Nanobody variants against universal stress protein UspA

Target, UspA: MVRNILVPVDHSSQSTNALEYALEEYSDDNLTVLHVIDVNQIAMYGDEGYRFSEEYIQQLRNRAEELLERTRQTAADHGTVIETELETGPPIQTIHEYIDENDIDHVVMGSHGRSGASRILLGSVAEAVTRRSPVPVTIVR

Starting nanobody: QLQLVESGGGLVQAGGSMRLSCAASRNIKPWPVGWHRQAPGKQRELVAKILFEFIVYADSVKGRFTISRDNTKNTVYLQMNSLKVEDTAVYYCAAHNIANGESYWGQGTQVTVSS

In silico complex, binder last:
């Protein structure tokens, strides 16, 4: 039976490690890479007139697309075609909603994101996803 | 695709209130959504924009207009209080899908403020 595997990613090396693990362990399954543009990053940037700037939003989208293209290339190097998805919202909530709405069977994610401190064993996004996930979660260090 | 349908426009006396609705044909929770207006002989201008809890208003409407959304109904609202004759315009709802870069516009609803 083919499973639906979700790999949440950001620009960190830990999410790259999670993707490579999933490509090796779930090569016969449906892999979906998800990146969430954090809405708080949009709101916190710049002067008060910079919020909702179309130029800034386009820069965030371009950077997200470059990340997803790199994940597709990584998968192609492993002989695998993956699905990539881009969402905007609060990361934890968006990941949980994606799991519920898309029949995800298993989540593979890095222990930390870009903002995570190296001294913490488990970043806040990974902890929250693991604690409340309705499906198994594999944390890759 | 996405359809946006505005409703709630009509004729109102100056000083009155009116609420516009923009119903989306699908979930638009992660999308910036805005109200724009075009008065006769003028260019279309932004009135208000919302993304999650973040809101921007045009200076001309601050303190009089309030944008809000109900994600369970896929609907964005514009509450317009203390209406002035210069608020007379066709009001358009617009949404931008950040993920694919596309923008969607409604057909517009007429608001007429009489003195």
């Amino acid at each position: 039976m083919v499973r639906n595997i979700l790999v949440p990613v950001d620009h960190s090396s830990q999410s790259t490690n999670a993707l490579e693990y999933a490509l090796e362990e779930y090569s016969d399954d449906n892999l979906t890479v998800l990146h969430v543009i954090d809405v708080n990053q949009i709101a916190m940037y710049g002067d008060e007139g910079y919020r909702f700037s179309e130029e800034y939003i386009q820069q965030l989208r371009n950077r997200a697309e470059e990340l997803l293209e790199r994940t597709r290339q990584t998968a192609a190097d492993h002989g695998t075609v993956i699905e990539t998805e881009l969402e905007t919202g609060p990361p934890i909530q968006t990941i949980h909603e994606y799991i519920d709405e898309n029949d995800i069977d298993h989540v593979v994610m890095g222990s930390h994101g870009r903002s995570g401190a190296s001294r913490i064993l488990l970043g806040s996004v990974a902890e929250a996803v693991t604690r409340r996930s309705p499906v198994p979660v594999t944390i890759v260090r | 695709q996405l359809q946006l349908v505005e409703s709630g426009g009509g004729l109102v006396q100056a000083g009155g209130s009116m609420r516009l609705s923009c119903a989306a044909s699908r979930n638009i929770k992660p999308w910036p959504v805005g109200w724009h207006r075009q008065a006769p002989g003028k260019q279309r201008e932004l009135v208000a924009k919302i993304l999650f809890e973040f809101i921007v208003y045009a200076d001309s409407v601050k303190g009089r207009f309030t944008i809000s959304r109900d994600n369970t109904k896929n609907t964005v609202y514009l509450q317009m209080n203390s209406l002035k004759v210069e608020d007379t315009a066709v009001y358009y709802c617009a949404a931008h899908n950040i993920a694919n870069g596309e923008s969607y516009w409604g057909q517009g609803t007429q608001v007429t403020v009489s003195s």

The site combines a hydrophobic patch with charged edges. Binder CDR2 covers target Val39, Ile42, Ala43 and Phe52, the CDR3 backbone hydrogen-bonds to target Arg61, and Lys29 in CDR1 forms a salt bridge with target Glu97. Numbering is sequential along each chain, and both chains have a Phe52.

All structures and effects on binding are computational predictions, not measured in any experiment. Each variant is compared with the parent sequence, the best design so far, which is replaced only when a variant outranks it.

1. Problem: What does Leu51Ile do in CDR2? Solution: The variant is less likely to bind, by the model. Leu51 nestles against target Val39, Ile42 and Phe52, whereas the variant cannot be placed reliably. Both side chains are hydrophobic, so branching nearer the backbone probably spoils the fit.

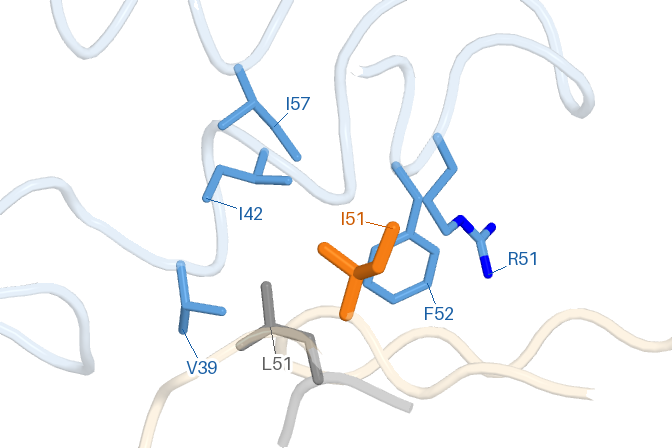
Leu51Ile overlaid on the parent pose, with the old side chain gray, the new one orange, and target Val39, Ile42, Arg51, Phe52 and Ile57 blue. These views use one predicted model apiece and draw its polar contacts as dashes; the description keeps to bonds found in a majority of the models.

2. Problem: How does Gly101Asp in CDR3 fare? Solution: The model makes binding less likely. Gly101 only grazes target Arg61, and aspartate yields no dependable pose despite its complementary charge. The loop may need glycine's small size or flexibility.

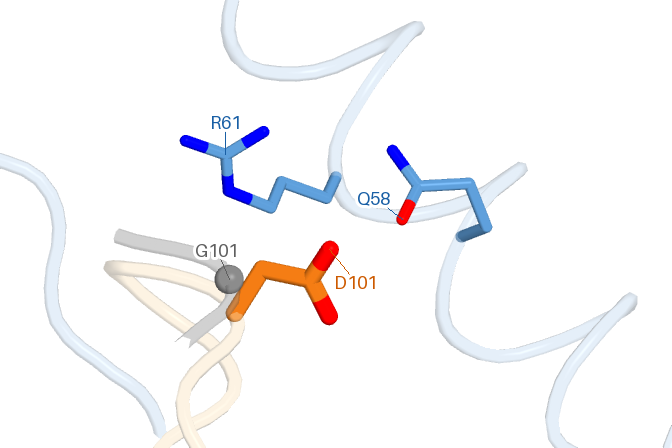
Gly101Asp beside target Gln58 and Arg61.

3. Problem: What follows from Ile55Arg in CDR2? Solution: Binding is predicted to be less likely. Ile55 has no consistent target contact and the variant's placement is uncertain, so contacts do not explain the result.

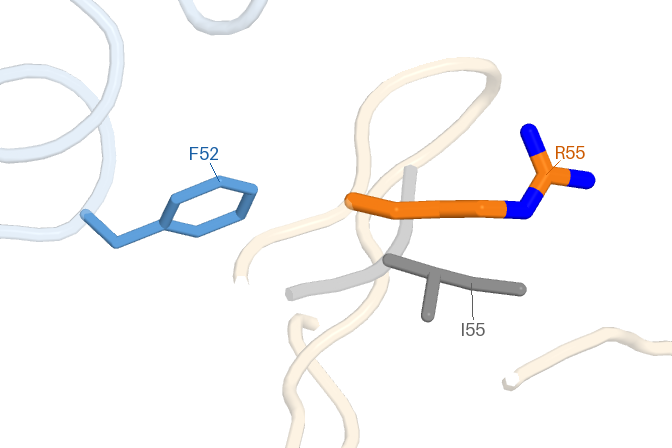
Ile55Arg with target Phe52.

4. Problem: How does Ile98Tyr in CDR3 compare? Solution: By the model, this variant is less likely to bind. Ile98 rests on target Ile57 while its backbone hydrogen-bonds to target Arg61. Tyrosine leaves the pose unresolved, perhaps because its ring fits poorly there.

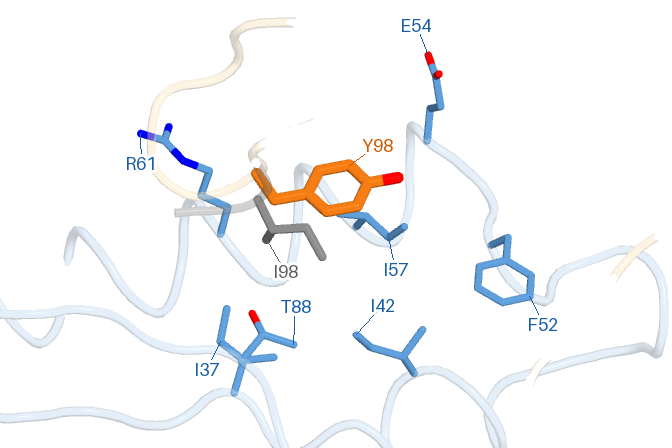
Ile98Tyr overlaid on the parent pose, among target residues including Ile42, Ile57 and Arg61.

5. Problem: What is the effect of Phe54Arg in CDR2? Solution: The modeled likelihood of binding falls. Phe54 lies against target Val39 and Ala43, and no reliable arrangement emerges with arginine. A charged group probably suits these nonpolar partners poorly.

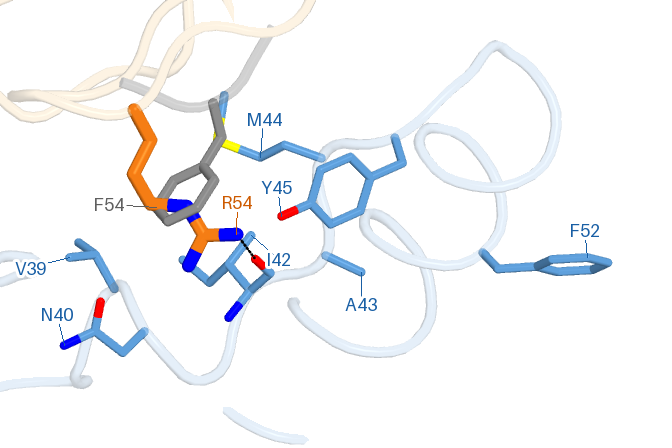
Phe54Arg near target Val39, Asn40, Ile42 and Ala43.

6. Problem: What happens with Ser103Thr in CDR3? Solution: The model rates it less likely to bind. Ser103 makes no lasting contact with UspA, and the threonine variant has no settled pose. The contacts leave the cause open.

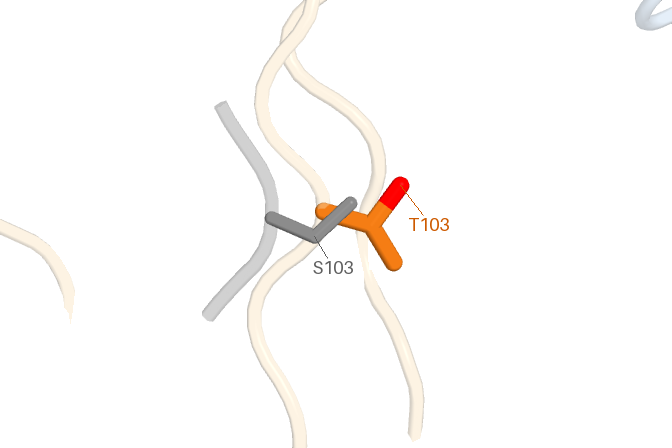
Ser103Thr, with no target residue close enough to draw.

7. Problem: How does Ile98Thr fare? Solution: This variant is predicted to be less likely to bind. Isoleucine's contacts with target Ile57 and Arg61 give way to an uncertain pose. Threonine is smaller and more polar; together with tyrosine, it suggests a preference for a medium-sized aliphatic side chain.

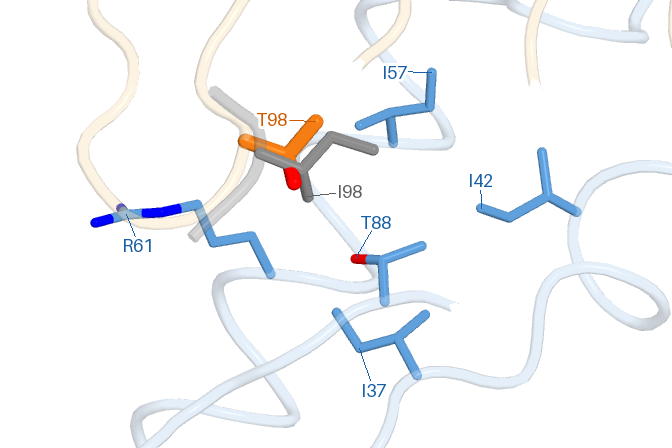
Ile98Thr overlaid on the parent pose, near target Ile42, Ile57 and Arg61.

8. Problem: What does Phe54Trp do? Solution: Binding becomes less likely in the model. Tryptophan is still aromatic, but gives no trustworthy pose to replace phenylalanine's fit on target Val39 and Ala43. Size and shape probably matter here alongside nonpolar character.

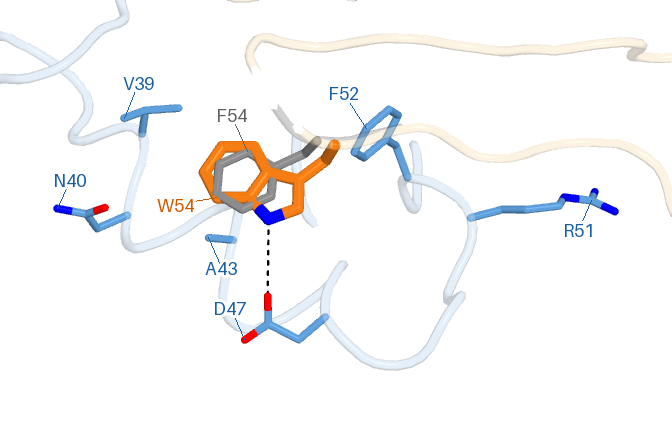
Phe54Trp near target Val39, Asn40, Ala43 and Phe52.

9. Problem: What follows from Asn100Lys in CDR3? Solution: The variant is more likely to bind, by the model, and becomes the parent sequence. Both residues hydrogen-bond to target Arg61 through their backbone, so no new contact explains the gain. Lysine may complement acidic target residues in the area, such as Glu85 and Glu87.

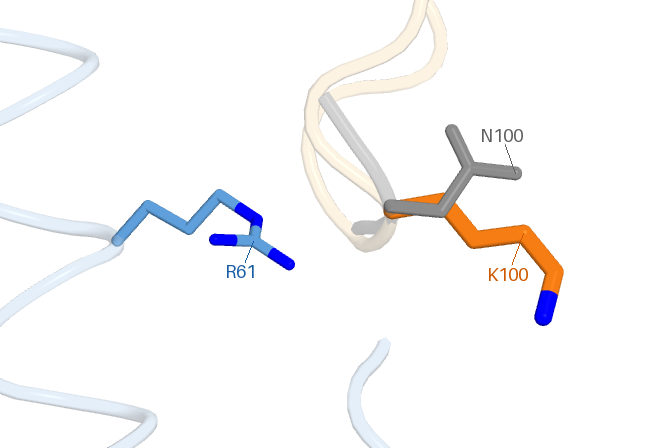
Asn100Lys beside target Arg61.

10. Problem: How does Gly101Ile compare? Solution: The model finds it far less likely to bind. Glycine brushes target Arg61, while the isoleucine variant cannot be positioned with confidence. With both a charged and a hydrophobic replacement losing, limited room or backbone geometry is a plausible cause.

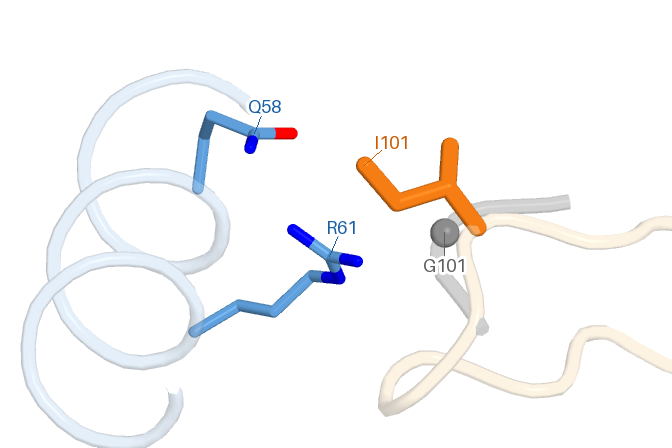
Gly101Ile beside target Gln58 and Arg61.

11. Problem: What is the effect of Phe52Gln in binder CDR2? Solution: The predicted chance of binding drops. The ring lies against target Val39, Gly89 and Pro90, and glutamine leaves the pose in doubt. A flexible amide probably cannot replace that flat nonpolar surface.

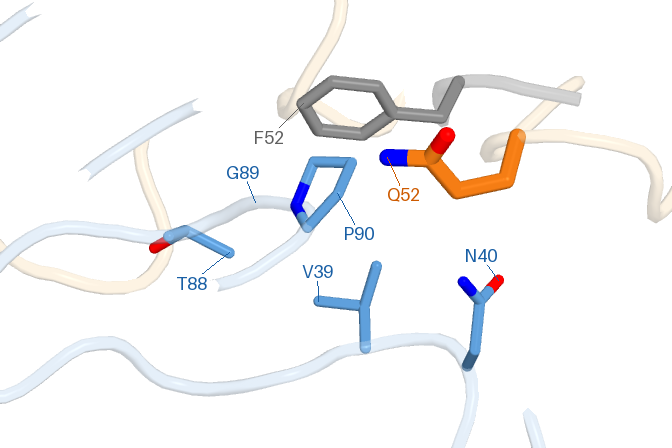
Binder Phe52Gln with target Val39, Asn40, Thr88, Gly89 and Pro90.

12. Problem: What happens with Lys100Asp? Solution: Binding is far less likely, according to the model. Lysine's backbone bonds to target Arg61, but aspartate produces no reliable pose. The reversal fits a preference for positive charge here, despite the neighboring arginine.

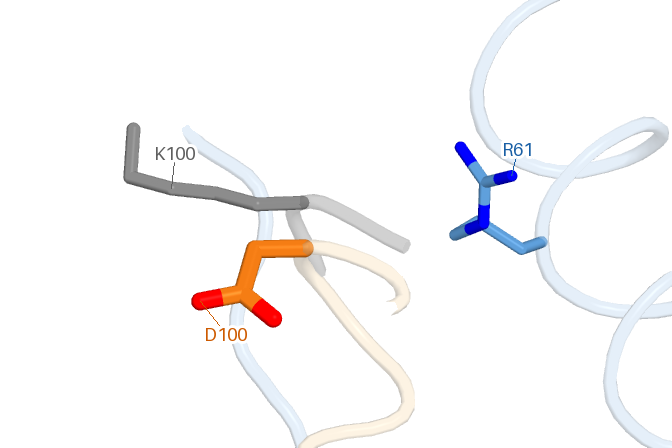
Lys100Asp beside target Arg61.

13. Problem: How does Pro30His in CDR1 fare? Solution: By the model, it is far more likely to bind, and the change joins Lys100 in the parent sequence. Proline simply rests on target Thr88. Histidine hydrogen-bonds to Thr88 through its own backbone, bonds to the Thr88 backbone and to target Glu97, and lies against target Thr94. These polar links probably drive the gain. Elsewhere, binder Ile98 reaches target Thr88, and binder Phe54 gains target Asn40 but loses target Phe52.

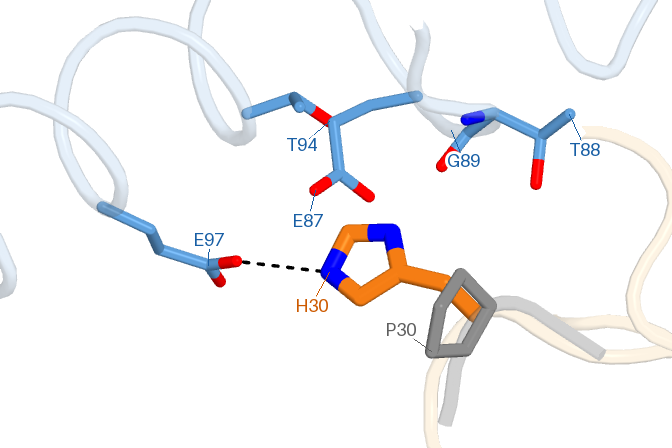
Pro30His with target Glu87, Thr88, Gly89, Thr94 and Glu97.

14. Problem: What does Lys100Tyr do? Solution: It leaves the nanobody less likely to bind in the model. The backbone hydrogen bond to target Arg61 disappears, and tyrosine only skims target Arg61 and Glu85. Losing that bond, the positive charge, or both may be responsible.

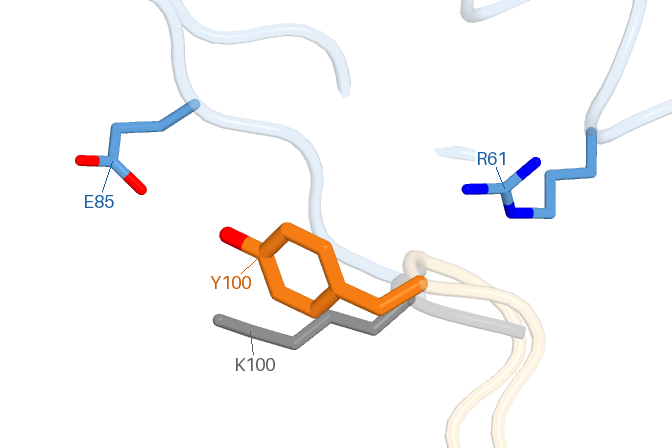
Lys100Tyr with target Arg61 and Glu85.

15. Problem: What follows from Pro32Leu in CDR1? Solution: The model judges binding more likely, and the change is carried forward. Proline has no regular target contact, whereas leucine reaches target Phe52, apparently extending the hydrophobic interface. Binder Phe54 also regains that ring, and binder Ala99 meets target Glu87.

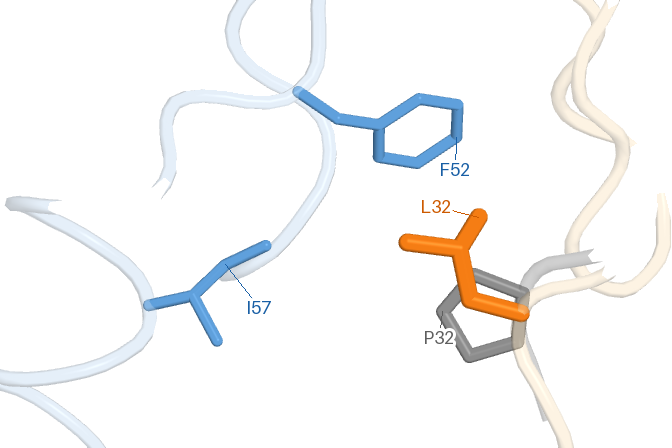
Pro32Leu with target Phe52 and Ile57.

16. Problem: How does Leu32Val compare? Solution: The variant is less likely to bind, by the model. Leucine sits against target Phe52, but valine scarcely reaches it, and binder Phe54 loses its contact with the same ring. Like proline, valine seems too short.

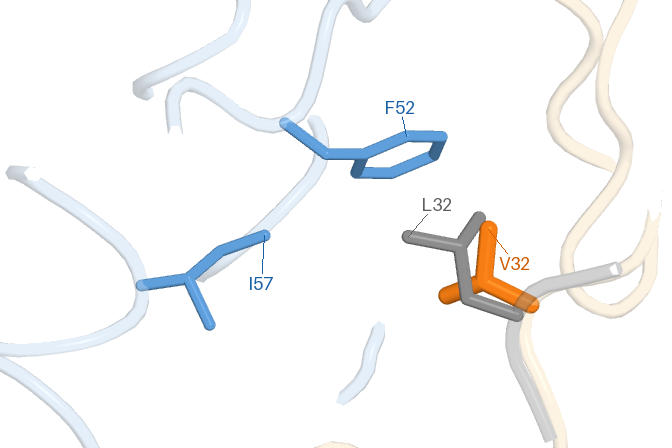
Leu32Val with target Phe52 and Ile57.

The best design is Pro30His + Pro32Leu + Asn100Lys, which the model rates far more likely to bind than the start, with a confidently predicted interface.

Final nanobody: QLQLVESGGGLVQAGGSMRLSCAASRNIKHWLVGWHRQAPGKQRELVAKILFEFIVYADSVKGRFTISRDNTKNTVYLQMNSLKVEDTAVYYCAAHNIAKGESYWGQGTQVTVSS

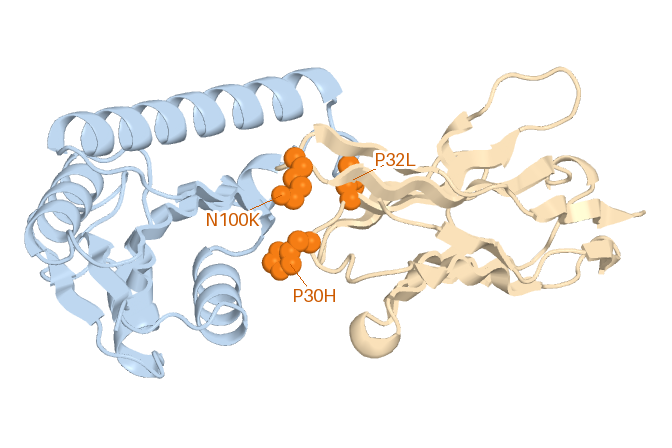
The final complex, with the target pale blue, the binder pale orange, and side chains that differ from the start as orange spheres.

The predictions favor a closely fitted hydrophobic center. Binder Leu32, Leu51, Phe54 and Val56, together with Lys49, gather around target Phe52, while binder Phe52 covers target Val39, Gly89 and Pro90. Binder Ile98 supplies an aliphatic side chain for target Ile42 and Ile57.

At the edges, they favor binder Lys29 for its salt bridge to target Glu97, and His30 for hydrogen bonds to target Thr88 and Glu97. The backbone of binder residues 98 to 100 holds target Arg61, with lysine preferred at 100 and glycine at 101.

The model disfavors polar replacements for binder Phe52, Phe54 and Ile98, bulkier side chains at 54 and 98, aspartate or tyrosine at 100, and a shorter side chain at 32. Even conservative Leu51Ile is disfavored, as are Ile55Arg and Ser103Thr at positions without persistent target contacts.